The target is a LuxR-family regulatory protein from Pseudomonas, or possibly one domain of it.

Target sequence: MLTPREFHALSLIARGCTDRDISALLCVSLSTSRKYREHLHTKLSLNKSAQLAIYYLEAFPIPDPTNKNQLTSTKLSDRELQIVQLFAQGLSDKEVARKLGISDLTVRKHRSNMQSKLATSNICGLLYEAVANGWLALPLGALAKTDNAADRATAAAVGQGQGRLLS

Starting design, a 70-residue minibinder: SAREAKIRRLAEIQADRLRSARLAYELAEGDEERRAYIEKLFDRVLGAFRKYAKKQGPPALEVLDEFLAQ

The two are predicted to dock like this:
Amino acid sequence: MLTPREFHALSLIARGCTDRDISALLCVSLSTSRKYREHLHTKLSLNKSAQLAIYYLEAFPIPDPTNKNQLTSTKLSDRELQIVQLFAQGLSDKEVARKLGISDLTVRKHRSNMQSKLATSNICGLLYEAVANGWLALPLGALAKTDNAADRATAAAVGQGQGRLLS
Amino acid sequence: SAREAKIRRLAEIQADRLRSARLAYELAEGDEERRAYIEKLFDRVLGAFRKYAKKQGPPALEVLDEFLAQ
């Protein structure tokens, strides 16, 4: 179980905050921000930043859309939707490329394009915005079962999830 | 300015976290242990937000004041 301090740091990571952003917001050194990120990976047994973001998004509600005002005018293409759904499952660019039968470079360009459209700098922010805009449905039960993050995400969802009011 | 826009964006992220905590608190009706946890989280986020807004000034202070009025 994460402490409130740990969960606060996780929420910032999931929102797409960089280590520098976290340093500013929590009034800690940059090295301390990196330690929070490393600690969360270790404590949750999650190897990828995308997995941290999904763990948070399955455990805690996204605020009222009024904070985000509205969906973007630009919708994701069918290919972009496929790619973001695979990212939400914890797949790397290379794994997505293999699954879709396209090059690593093509996947990276799609990710970069989506990040630009959504004004985010990393995969965490991309996944956050995808959920907030309704392009991904949570919980992602399949994600919880596809790698070592699966057991941790499932346990956390039972204890802290947006769709759970009992612990 | 670009600096002020970044300050406002980071302040809005904290306000979002506080709104998420309010929602989580409502969803945890009947779960006193979870509600206690959420209250501690809320206080930590608010404390960090107040400290950040005090250091950064008006753009962040405006976001904080708007949140507190809700």

The site is largely helical, mixing nonpolar target residues such as Pro4, Phe7 and Leu25 with polar ones such as His8, Arg15 and Asp21. The binder meets it with helices 1 and 2. All structures and binding outcomes here come from computation, not from experiment. Each step makes one change to the baseline, the best design up to that point.

## Step 1: D16L

Q: What does D16L, in binder helix 1, do?

A: The modelled interaction gets much weaker. Binder Asp16 forms a salt bridge with target Arg15, which uncharged leucine cannot maintain. That loss is a likely cause, though the variant cannot be placed reliably on the target.

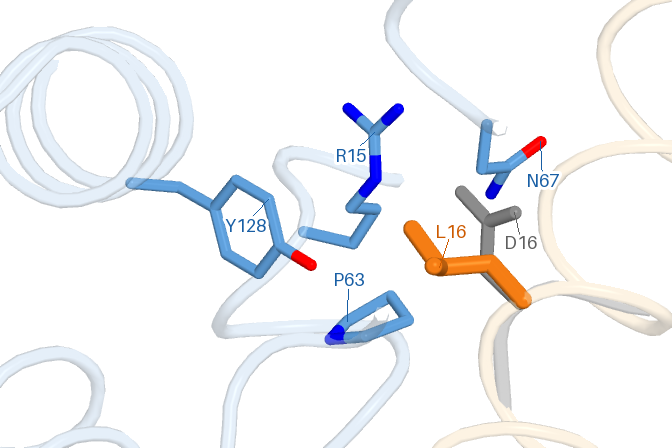
D16L overlaid on the baseline pose, with the old side chain gray, the new one orange, and target residues including Arg15, Pro63 and Tyr128 blue. Dashes in these pictures mark polar contacts in a single prediction; the text follows the consensus of the predictions, so the two can differ.

## Step 2: L10V

Q: How does L10V, also in helix 1, fare?

A: It is predicted to be very damaging. Binder Leu10 rests against target Asp21 and Leu25. Valine is still hydrophobic but may be too short to reach them; its own contacts are uncertain.

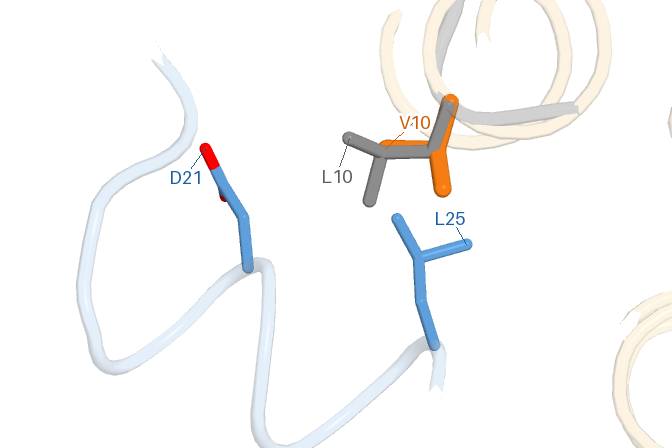
L10V on the baseline pose, beside target Asp21 and Leu25.

## Step 3: L41P

Q: What follows from L41P in helix 2?

A: A far weaker modelled interaction results. Binder Leu41 nestles among target Pro4, Phe7 and His8. Proline probably sacrifices that packing and distorts the helix, although no dependable pose confirms either effect.

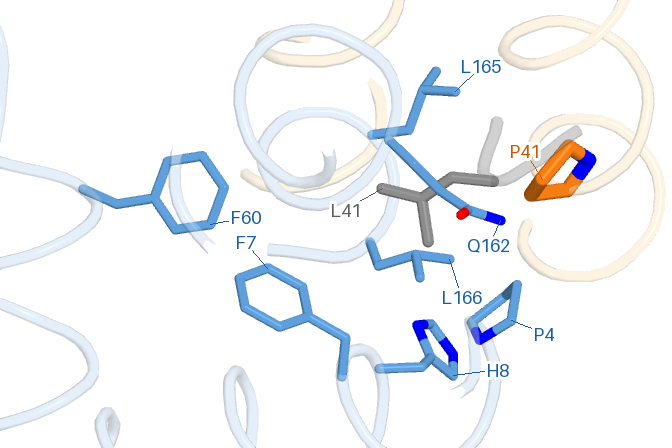
L41P with target Pro4, Phe7, His8 and Phe60.

## Step 4: S20A

Q: Does S20A in helix 1 make a difference?

A: Yes, predicted binding drops sharply. Binder Ser20 touches target Pro63, and alanine's placement is unresolved. Only a hydroxyl is removed, and this contact does not explain so large an effect.

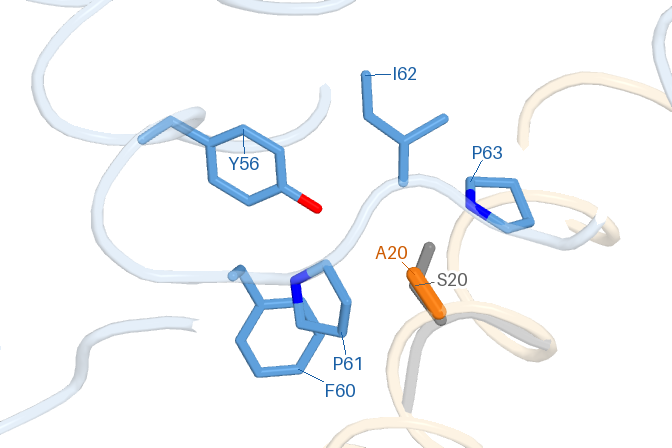
S20A on the baseline pose, near target Phe60, Pro61 and Pro63.

## Step 5: L10N

Q: What about L10N in helix 1?

A: The modelled interaction weakens greatly, leaving no clear pose. Asparagine is close to leucine in size but polar. Together with L10V, this suggests that packing against target Asp21 and Leu25 needs both reach and nonpolar character.

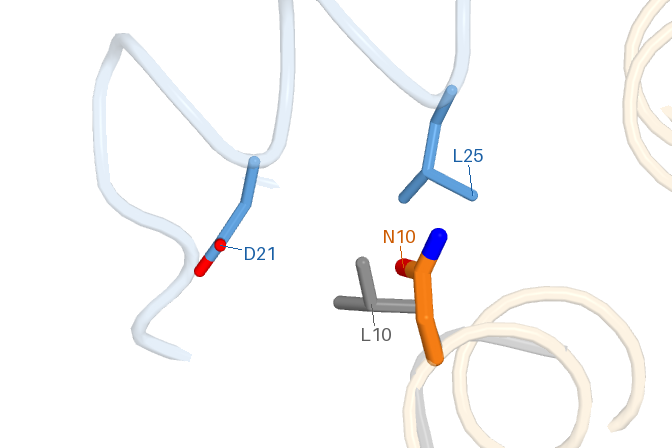
L10N on the baseline pose, with target Asp21 and Leu25.

## Step 6: Y37Q

Q: How does the design respond to Y37Q in helix 2?

A: The change is predicted to be severely damaging. Binder Tyr37 hydrogen-bonds to the backbone of target Leu2 and lies against Thr3 and Pro4. Glutamine's contacts are unknown, but it presumably cannot replace the ring's broad surface and reach.

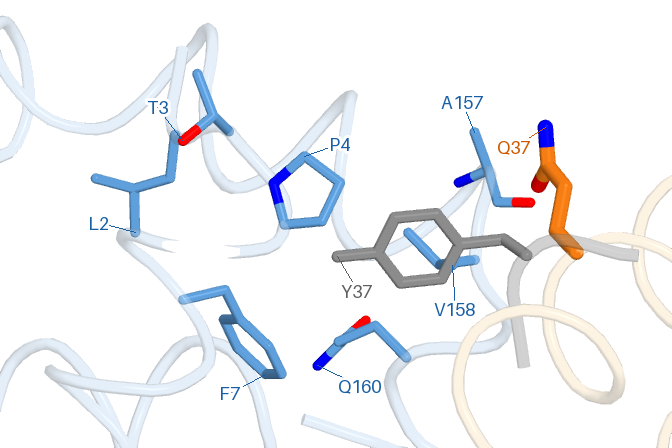
Y37Q with target Leu2, Thr3, Pro4 and Phe7.

## Step 7: A24K

Q: What happens with A24K in helix 1?

A: The modelled interaction becomes far weaker. Binder Ala24 has no consistent target partner, and the variant has no reliable pose, so contacts offer no explanation. A long, charged side chain may simply fit poorly here.

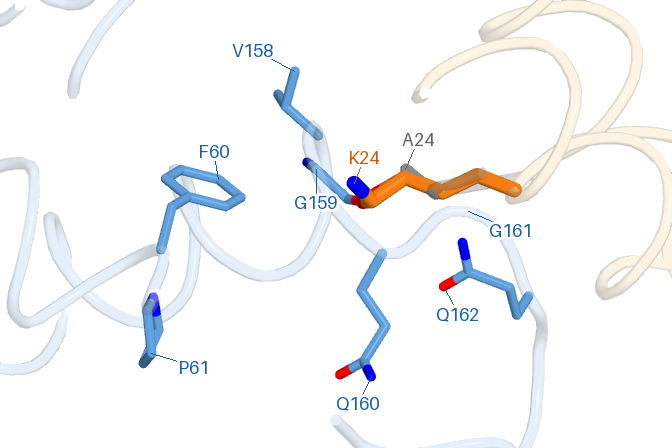
A24K with target Phe60, Pro61 and Gln160.

## Step 8: I13Y

Q: How does I13Y in helix 1 turn out?

A: It is predicted to be highly damaging. Binder Ile13 sits against target Arg15 and Cys17. The larger tyrosine may crowd this spot, though the variant's position is too uncertain to tell.

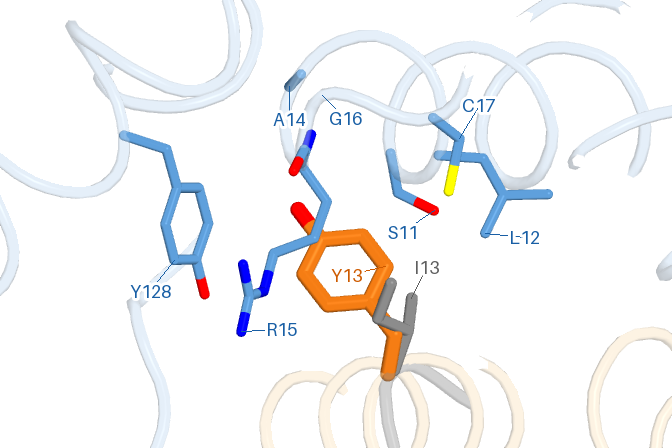
I13Y on the baseline pose, near target Leu12, Arg15 and Cys17.

## Step 9: A21P

Q: What is the effect of A21P in helix 1?

A: Predicted binding falls steeply, and no trustworthy pose emerges. Binder Ala21 makes no lasting target contact, so the likelier cause is structural: proline lacks the backbone hydrogen that helps hold a helix together.

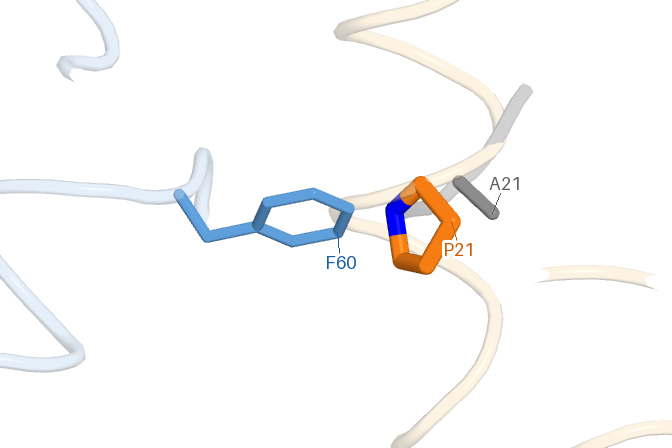
A21P on the baseline pose, beside target Phe60.

## Step 10: R34M

Q: Where does R34M, in helix 2, lead?

A: It leads to a much weaker modelled interaction. Binder Arg34 touches target Gln160 and hydrogen-bonds to its backbone. Methionine's side chain cannot donate that bond, which may be why the variant finds no settled position.

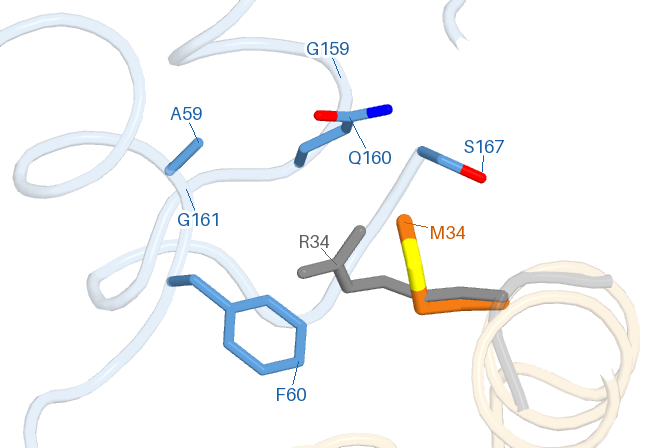
R34M on the baseline pose, near target Ala59, Phe60 and Gln160.

## Step 11: R17K

Q: What does R17K in helix 1 bring?

A: It is predicted to be very damaging, so the starting design remains the baseline. Binder Arg17 hydrogen-bonds to target Tyr128 while lying near the similarly positive Arg15. Lysine, whose placement is unclear, may keep the repulsion while losing the bond.

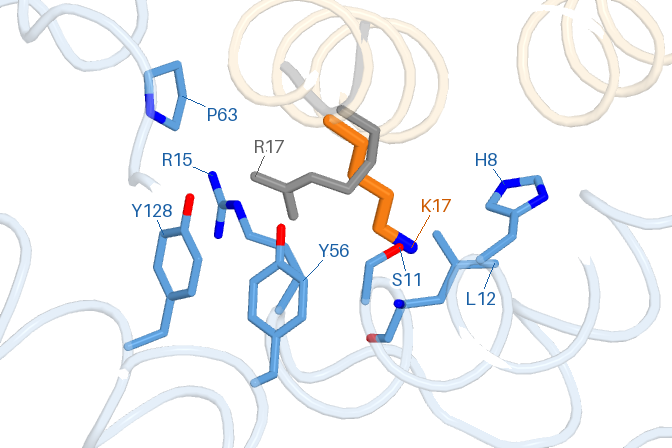
R17K on the baseline pose, with target Arg15, Tyr56 and Tyr128.

## Step 12: Q14E

Q: How does Q14E in helix 1 fare?

A: The modelled interaction gets much stronger, and this variant becomes the baseline. Like the glutamine before it, binder Glu14 hydrogen-bonds to target His8 and touches Leu25. Elsewhere, binder Arg17 gains a hydrogen bond to target Tyr56. The contacts at position 14 look unchanged, but a negative carboxylate may be a better partner for histidine than a neutral amide.

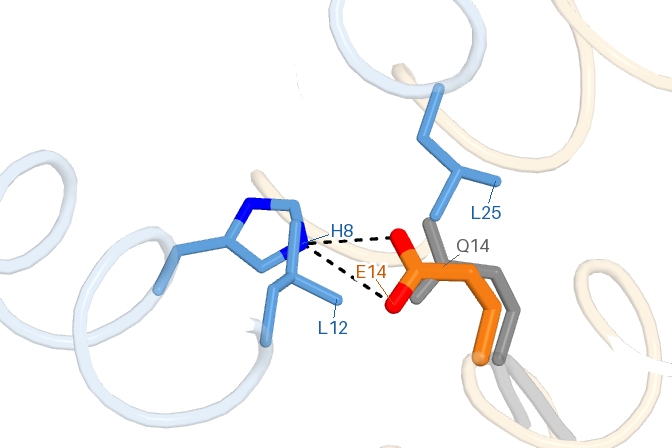
Q14E with target His8, Leu12 and Leu25.

## Step 13: E14L

Q: What does E14L do at the same position?

A: Predicted binding weakens sharply, so Glu14 stays. Leucine might still touch target Leu25, but it cannot hydrogen-bond to His8. Although its pose is unresolved, the comparison with glutamine and glutamate suggests that this bond matters.

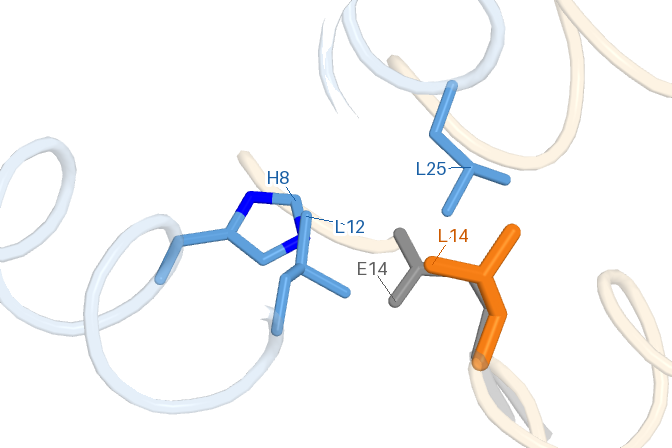
E14L on the baseline pose, with target His8, Leu12 and Leu25.

## Step 14: R17M

Q: What happens with R17M in helix 1?

A: It is predicted to be advantageous and joins Q14E in the baseline. Binder Arg17 contacts target Ser11 and Tyr56, hydrogen-bonding to the latter, but holds its charge near Arg15. Met17 gives up that bond and fits against target Phe7, Ser11, Arg15, Tyr56 and Phe60. Relief of repulsion, which lysine cannot offer, and wider packing against aromatic rings plausibly explain the gain.

Elsewhere, binder Asp16 and Ser20 gain hydrogen bonds to target Tyr128 and Arg15, respectively. Binder Lys51 picks up contact with target Cys27, while binder Lys40 leaves target Pro4.

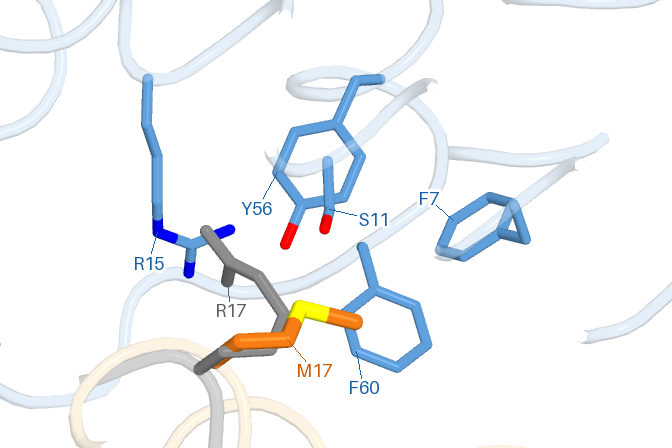
R17M with target Phe7, Ser11, Arg15, Tyr56 and Phe60.

## Step 15: A21V

Q: How does A21V in helix 1 compare?

A: It is predicted to be tolerated, with no clear gain, and the baseline stands. Binder Ala21 now touches target Phe60, and valine does the same. The hydrogen bonds gained in step 14 disappear, as does binder Met17's contact with target Arg15, at little apparent net cost.

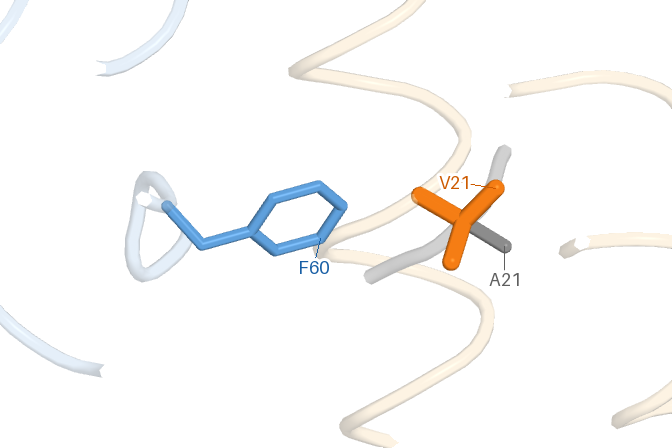
A21V beside target Phe60.

## Step 16: Y52N

Q: What comes of Y52N in helix 2?

A: The modelled interaction stays about the same, and the change is not kept. Binder Tyr52 leans on target Ala24 and Leu25, which asparagine only grazes. Binder Asp16 gains packing against target Arg15, while the contacts lost with A21V are lost here too. The tyrosine ring appears dispensable.

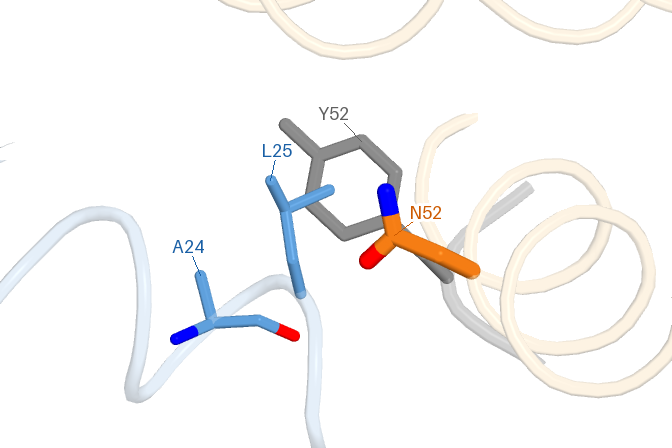
Y52N beside target Ala24 and Leu25.

## The resulting design

The best design overall is Q14E/R17M, with a well-defined computed interface and a far stronger modelled interaction than the start.

Final sequence: SAREAKIRRLAEIEADMLRSARLAYELAEGDEERRAYIEKLFDRVLGAFRKYAKKQGPPALEVLDEFLAQ

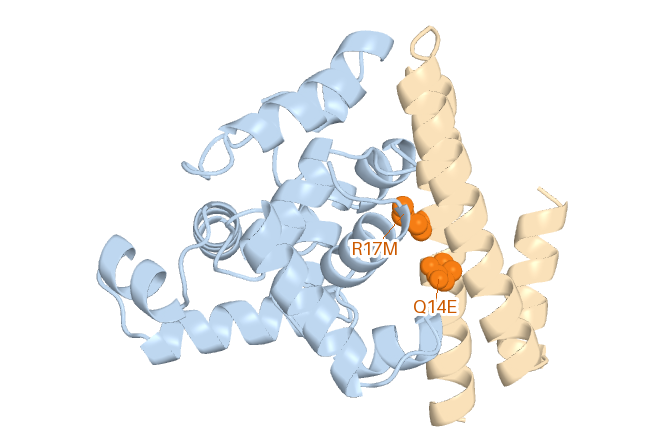
The whole final complex, with the target pale blue, the binder pale orange and the Q14E/R17M side chains as orange spheres.

## What this target wants

On binder helix 1, the predictions favor acidic side chains at 14 and 16, facing target His8 and Arg15, and uncharged, flexible methionine at 17 among target Phe7, Tyr56 and Phe60. They also favor keeping binder Leu10 and Ile13 for nonpolar packing, serine at 20 and small alanine at 24. On helix 2, they favor Arg34 and Tyr37 for hydrogen bonds to the target backbone, and hydrophobic Leu41 against target Pro4, Phe7 and His8.

Binder position 21 is predicted to tolerate valine, and 52 asparagine. The predictions argue against proline within the helices, leucine at 14 or 16, positive charge at 17, shorter or polar residues at 10, and extra bulk at 13 or 24.